User: What chemical problem does this site pose? The target is a DUF211 domain-containing protein from Candidatus Lokiarchaeota.

Target sequence: MIRRLVLDILKPFDPEINIVATELINRCKNSNDVSVNITVYEVDKLTTTCKVIIEGTHLDYDEIQEILISMNCVIHSLDQVVAGSKLVEDIDTPLD

Starting minibinder: QSITLQDLLEAGKDPEKYNQLMNLALEIAKENGKSPKETQEARTVLAEALRLIREFYKRNAEREGIEEEDAELTPEEKAIFEEYVAELSRLLNQ

Modelled complex:
């Protein structure tokens, strides 16, 4: 069971990030169990680069991809996956 | 239906045309029976092309001392994007 997904996405100017977040929550089949955090890292005239954190107990990555793609988002990378019966937190390490 | 060089040039200046072009790529992929993976690959290539066009518009506008909306690509720069057009056609139509 997937408990957390962390995505790096490219989002078009429209829709705004609040719409993307609510669409993810509302369109997932187990919507009451899904929570979303979206943070903007870079803004351009056409697109915005965002970090999307999704948490739940039975996340469906294919479903989440389809929702994001329907809003013209491009998924650059899946940066983190947490699976199992409880969350395992990331440990800060020196980068490079 | 196809995505043309002119489509890329216009979408590089207009966020609404960006979304229209991303939607068009999805429609073409559906019409041609492309898989979700093939469709995602094509839209990634499209997004990369548009990001690069924006870099050229910004650079050319700065070099010419003009606004980004007035910037144009040289014939040599346009040739780069003819290659993107060909790749998009391969991914979406073939």
């Amino acid at each position: 069971m997937i408990r957390r997904l962390v995505l790096d996405i490219l989002k078009p100017f429209d829709p705004e990030i609040n719409i993307v977040a609510t669409e993810l929550i509302n369109r997932c089949k187990n919507s009451n169990d899904v929570s979303v955090n979206i943070t903007v890292y870079e803004v351009d005239k056409l697109t915005t680069t965002c970090k999307v954190i999704i948490e739940g107990t039975h996340l469906d990555y294919d479903e989440i991809q389809e929702i994001l793609i329907s809003m013209n988002c491009v998924i650059h990378s899946l940066d983190q996956v947490v699976a199992g019966s409880k969350l395992v937190e990331d440990i800060d390490t020196p980068l490079d | 239906q196809s995505i043309t060089l002119q489509d890329l040039l216009e979408a590089g200046k207009d966020p609404e045309k960006y979304n229209q072009l991303m939607n068009l790529a999805l429609e073409i992929a559906k019409e041609n029976g492309k898989s979700p993976k093939e469709t995602q690959e094509a839209r990634t290539v499209l997004a990369e092309a548009l990001r690069l066009i924006r870099e050229f518009y910004k650079r050319n506008a700065e070099r010419e001392g003009i606004e980004e909306e007035d910037a144009e690509l040289t014939p040599e720069e346009k040739a780069i994007f003819e290659e993107y057009v060909a790749e998009l056609s391969r991914l979406l139509n073939q």

Model: A binder must cover exposed greasy side chains while satisfying the polar groups between them. One target loop places Asp44 and Lys45 beside Leu46, another displays Pro12 and Phe13, and Asn72 lies between the hydrophobic Ile69 and Val74. The binder meets these mainly with its second and third helices. All structures and changes in binding here are predictions, not measurements.

User: The first trial makes G12Y/K13R/R54W in the starting design. What happens?

Model: Predicted binding is weaker. In the binder's first helix, Arg13 rests against target Lys45 without Lys13's backbone hydrogen bond, and Tyr12 only grazes the loop. In the third helix, Trp54 gives up Arg54's salt bridge to target Asp44 and its packing on Leu46. Binder Lys58 loses its bridge too, so the added bulk seems a poor trade. The starting design remains the parent.

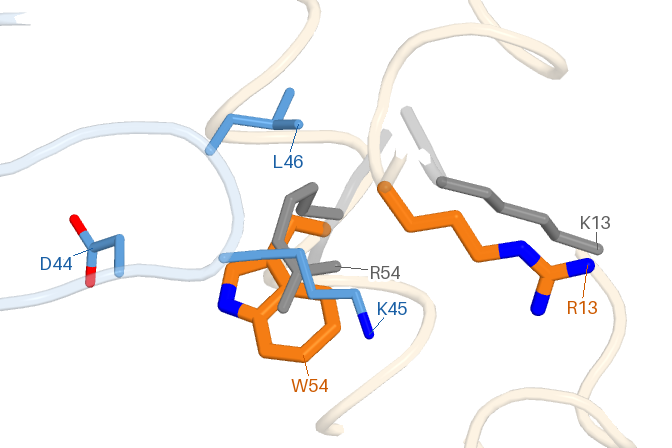
R54W and K13R beside target Asp44, Lys45 and Leu46, with old side chains gray, new ones orange and target residues blue. Throughout, dashed lines are the polar contacts of just the one model drawn; the text goes by what most predictions agree on, which may be fewer bonds.

User: What about Q40M/T44I/L50I, all in the third helix?

Model: This also weakens predicted binding. Binder Gln40 lies against target Ile69, whereas Met40 only brushes Gln65. Ile44 covers target Val74 as threonine does, and position 50 stays at the edge of Leu46. The extra hydrophobicity apparently finds nothing new to cover.

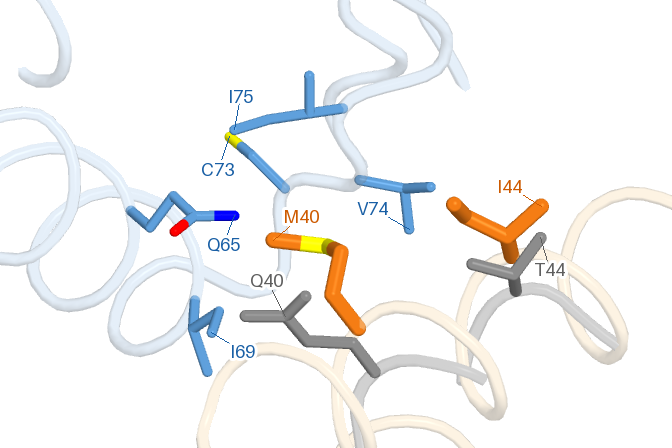
Q40M and T44I near target Gln65, Ile69 and Val74.

User: And Y18V/N23D/R54Q?

Model: Predicted binding is much weaker, with no reliable placement of the binder. In the parent's second helix, Tyr18 spans target Pro12, Leu46 and Thr47, and Asn23 hydrogen-bonds to Asn72. Valine has less reach, aspartate cannot donate a side-chain hydrogen bond, and Gln54 lacks the charge to pair with target Asp44. Any of these could contribute.

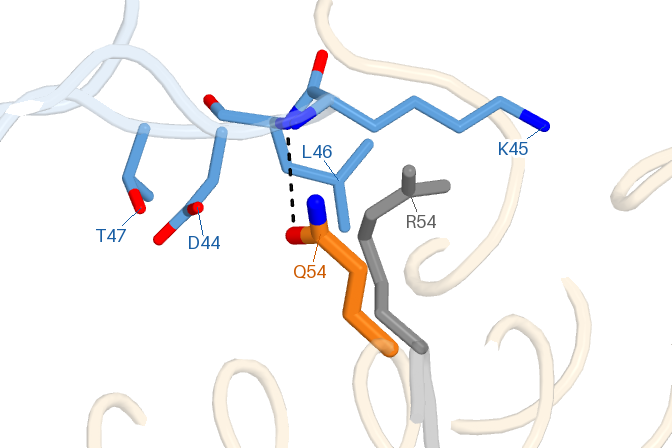
R54Q beside target Asp44, Lys45 and Leu46.

User: How does M22S/R54Y fare?

Model: Predicted binding is about the same, so the parent stays. Binder Ser22 touches target Asn72 as methionine does. Tyr54 keeps the packing on target Lys45 and Leu46, and binder Gln40 gains a hydrogen bond to Gln65. Both salt bridges to target Asp44 vanish, suggesting that they are dispensable or that their loss is offset.

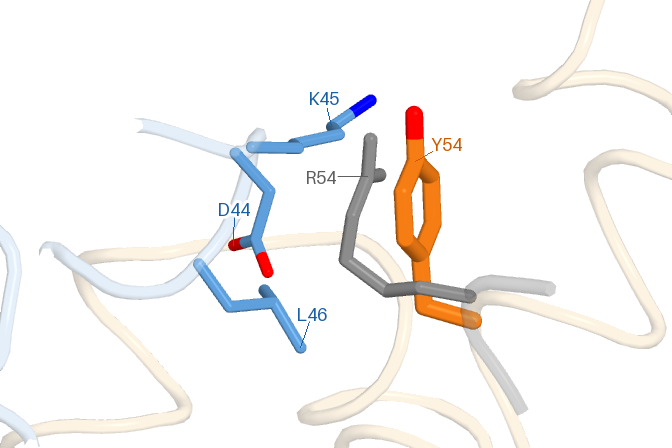
R54Y beside target Asp44, Lys45 and Leu46.

User: What does P15D/N19Q do in the second helix?

Model: It makes predicted binding much weaker and leaves the pose uncertain. Binder Pro15 nestles against target Phe13, Lys45 and Leu46, a largely nonpolar setting where aspartate may be costly to bury. Binder Asn19 hydrogen-bonds to target Asn72 and the Asp14 backbone, and the longer glutamine could overshoot them.

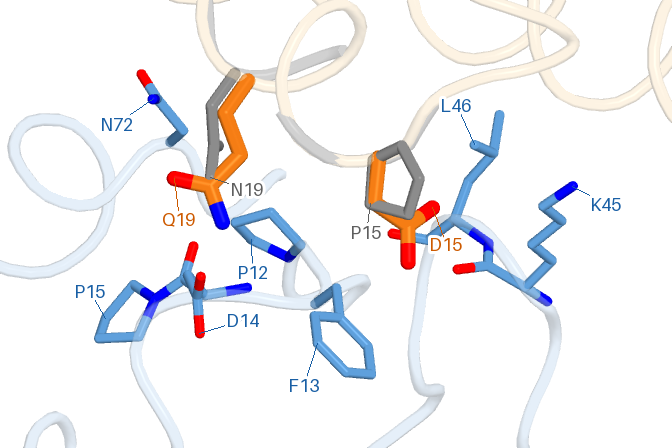
P15D and N19Q, laid onto the parent's pose, near target Phe13, Asp14, Leu46 and Asn72.

User: What comes of A11R/R54L?

Model: Much weaker predicted binding, again without a trustworthy pose. Binder Ala11 just reaches target Leu46, so arginine there might crowd the loop or repel Lys45. Leu54 cannot make Arg54's salt bridge to target Asp44. This trial cannot separate the two effects.

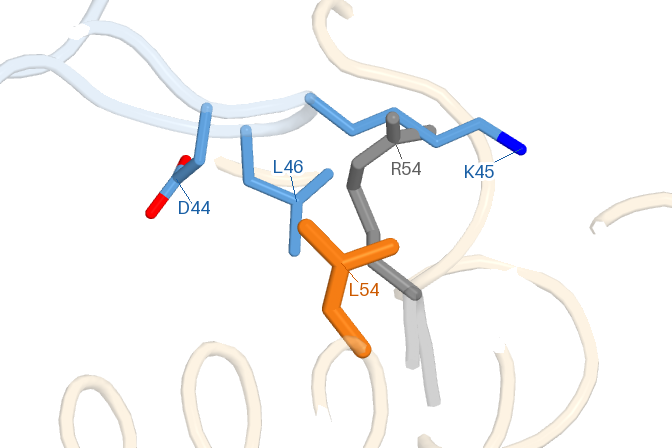
R54L beside target Asp44, Lys45 and Leu46.

User: How about Y18T/N19H/Q40M?

Model: Predicted binding is far weaker, and no dependable complex emerges. Binder Thr18 lacks the ring that covers target Pro12 and Leu46, His19 may not reproduce asparagine's hydrogen-bond geometry, and Met40 replaces the glutamine on target Ile69. Without a pose, these remain possibilities.

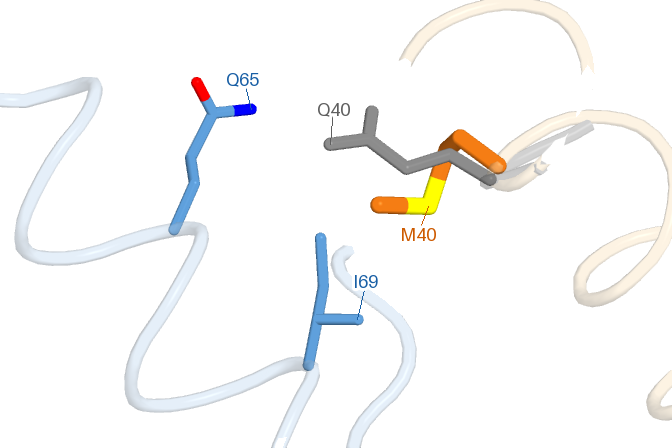
Q40M, laid onto the parent's pose, near target Gln65 and Ile69.

User: And P15M/Y18V/Q40M?

Model: Here too predicted binding is much weaker, with the binder's position unresolved. All the new side chains are hydrophobic, but flexible methionine and short valine may fit the target's Pro12, Phe13 and Leu46 less well than the rings of binder Pro15 and Tyr18. Met40 comes along again, so the blame cannot be assigned.

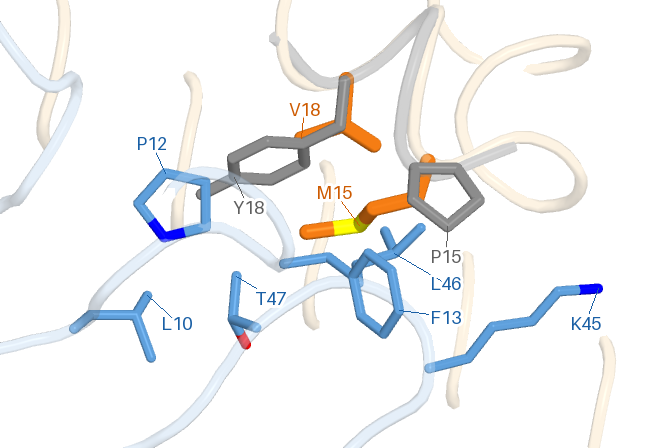
P15M and Y18V, laid onto the parent's pose, near target Pro12, Phe13 and Leu46.

User: What follows from N23S/T39I/K58R?

Model: Predicted binding is much stronger, and this becomes the parent. In the third helix, binder Thr39 has no lasting target contact, but Ile39 packs against Ile69, plausibly shielding that exposed side chain from water. Ser23 preserves the hydrogen bond to target Asn72, while Arg58 drops lysine's bridge to Asp44.

Elsewhere, binder Asn19 adds a backbone hydrogen bond to target Asn72, Met22 reaches Val74, and Pro36 meets Glu66. Ile39 is an appealing explanation, though no variant tests it alone.

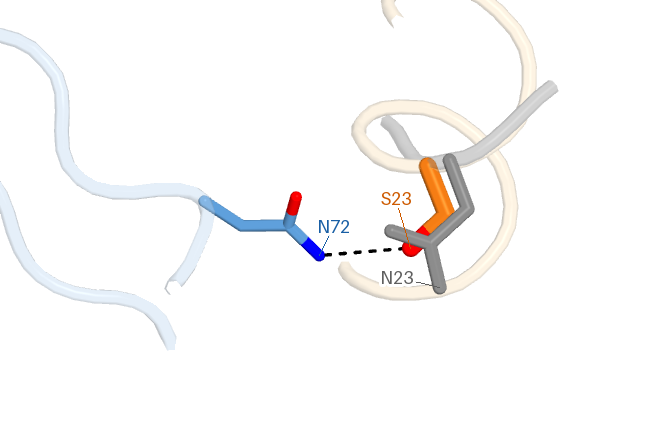
N23S beside target Asn72.

User: From that parent, what does P15Y/P36I/Q40L give?

Model: Weaker predicted binding. Binder Tyr15 touches target Phe13 and Asp14 but leaves Leu46, and neighbouring Asn19 loses its bond to the Asp14 backbone. Ile36 and Leu40 spread further over the target helix around Gln65, yet leucine cannot keep the hydrogen bond that Gln40 makes to the target's Ile75 backbone in this parent. The wider packing seems not to repay those losses.

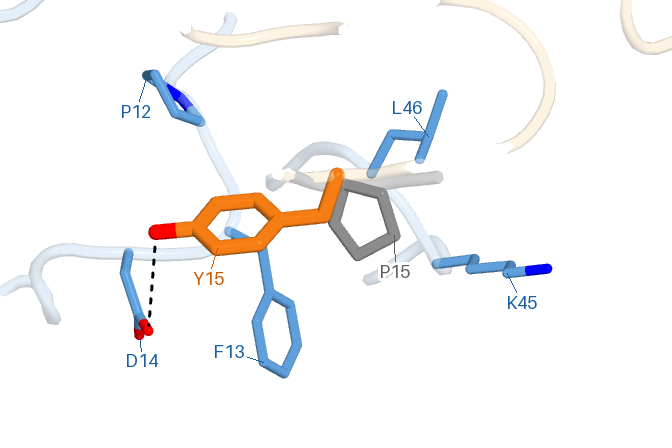
P15Y near target Phe13, Asp14 and Leu46.

User: What about Q40H/E69Q?

Model: Predicted binding comes out weaker. Binder His40 still lies on target Ile75 but no longer bonds to its backbone. In a binder loop, Gln69 gains a hydrogen bond to target Lys45, which Glu69 only skims. Losing the bond at position 40, or the negative charge near that lysine, may outweigh the gain.

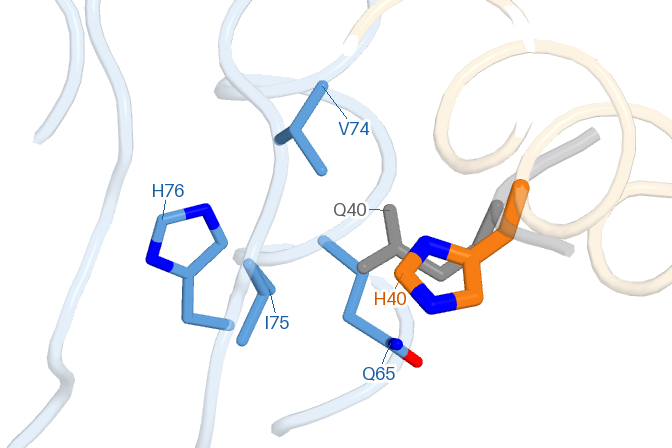
Q40H near target Gln65 and Ile75.

User: And R43L/R54L in the third helix?

Model: Predicted binding is stronger, making this the new parent. Binder Leu43 surrenders arginine's hydrogen bonds to target Asn72 and the Ile69 backbone and makes only light contact, which hardly explains a gain. Arg54 already lacks its salt bridge in the previous parent, and Leu54 keeps the packing on target Lys45 and Leu46 without putting a positive charge beside the lysine.

Binder Glu68 now pairs with target Lys45, while binder Arg51 pairs with Asp44 and leans on Leu10. Better charge matching may be the reason. Leu54 is evidently acceptable here, which casts suspicion on Arg11 in A11R/R54L, although the parents differ.

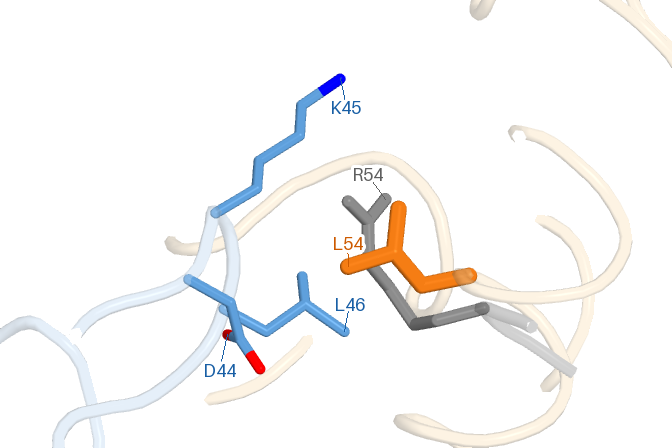
R54L beside target Asp44, Lys45 and Leu46.

User: What happens with L43Q/T44A/L50A?

Model: Predicted binding strengthens again, and these changes are carried forward. Binder Gln43 packs against target Ile69 and restores the hydrogen bond to its backbone, which leucine cannot supply and which a neutral amide makes without adding charge. Ala44 eases away from target Val74, and Ala50 remains marginal at Leu46.

Binder Gln40 now bonds to target Gln65, and Arg58 takes over the Asp44 bridge from Arg51. The smaller side chains may let the helix settle, but their share is unknown.

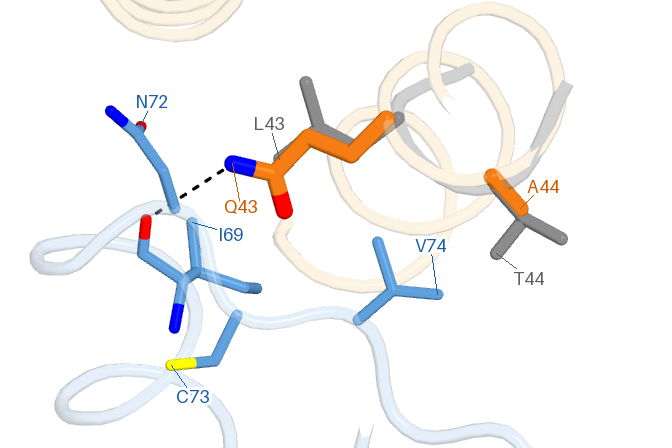
L43Q and T44A near target Ile69, Asn72 and Val74.

User: How does I39V/A47E compare with that parent?

Model: Predicted binding is essentially unchanged, and the parent is retained. Binder Val39 still covers target Ile69. Glu47 reaches Leu10 and Val74 more fully than alanine, but binder Arg51 leaves Leu10. Putting a charge by that greasy patch may cancel the benefit of filling it.

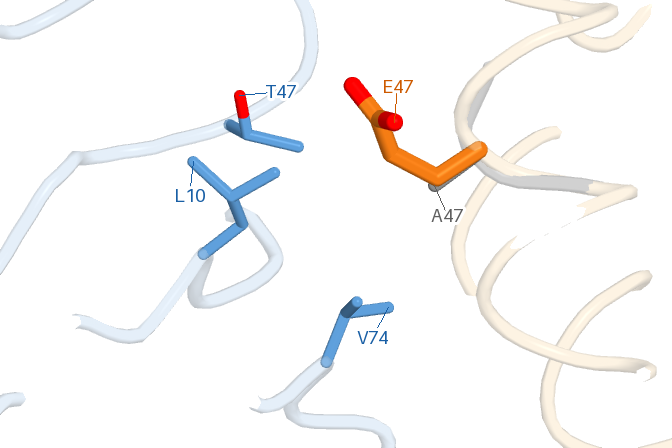
A47E near target Leu10, Thr47 and Val74.

User: And L26T/A47V/R51S?

Model: There is no clear shift in predicted binding, so the parent stands. Binder Val47 packs on target Leu10 and Val74, while Ser51 gives up arginine's contact with Leu10. In the second helix, Thr26 loses most of leucine's packing on target Ile69 and Ser70. The gains and losses may balance.

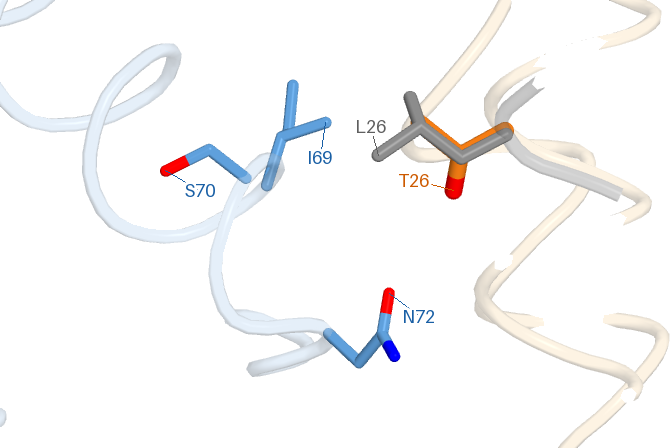
L26T near target Ile69, Ser70 and Asn72.

User: What does P15N/Q40E/Q43R do?

Model: Predicted binding is far weaker, and no convincing pose is found. Binder Asn15 puts a polar amide where proline fits against target Phe13 and Leu46. Glu40 replaces the neutral partner of target Gln65 with a negative charge, not far from Glu66. Arg43 bonds to the target's Ile69 backbone in earlier designs, so it seems a less likely cause alone.

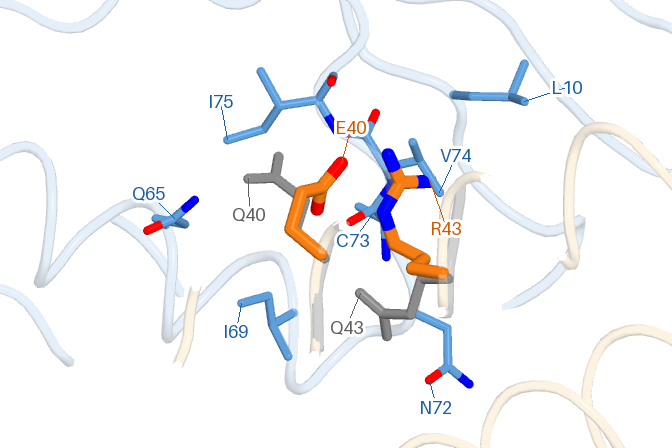
Q43R and Q40E, laid onto the parent's pose, near target Gln65, Ile69 and Asn72.

User: Which design is best overall, and what does this target want?

Model: The best is the parent produced by L43Q/T44A/L50A, which differs from the start by N23S/T39I/R43Q/T44A/L50A/R54L/K58R. Its predicted binding is much stronger than the start's, and its modelled interface is confident.

Final sequence: QSITLQDLLEAGKDPEKYNQLMSLALEIAKENGKSPKEIQEAQAVLAEAARLILEFYRRNAEREGIEEEDAELTPEEKAIFEEYVAELSRLLNQ

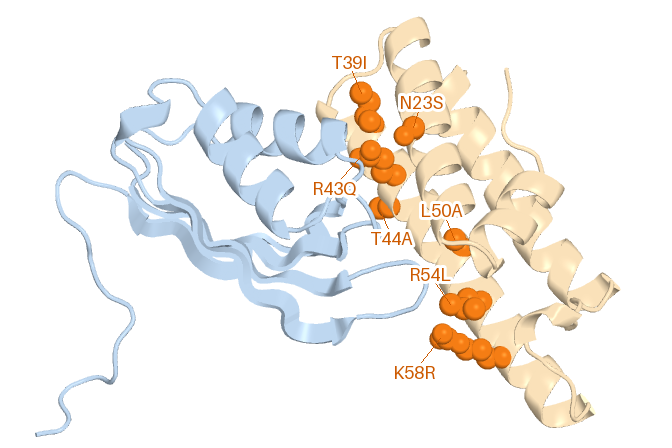
The final complex, with the target pale blue, the binder pale orange and side chains that differ from the start as orange spheres.

The predictions favor keeping the binder's Pro15 and Tyr18 rings against the target's Pro12, Phe13 and Leu46, with Asn19 linking the Asp14 backbone to Asn72 and a small polar residue at 23 also bonding to Asn72. Around target Ile69 and Gln65, they favor a branched hydrophobic side chain at binder position 39 and glutamines at 40 and 43. At the target's charged loop, they favor an uncharged packing residue such as Leu54, with binder Glu68 facing Lys45 and Arg58 facing Asp44, though that last bridge comes and goes.

Binder positions 22, 26, 47 and 51 appear more tolerant, and alanine suffices at 44 and 50. The predictions argue against replacing Pro15, Tyr18, Asn19 or Gln40, and against crowding the first helix with large side chains. Every variant that does so has weaker predicted binding, although each carries other changes as well.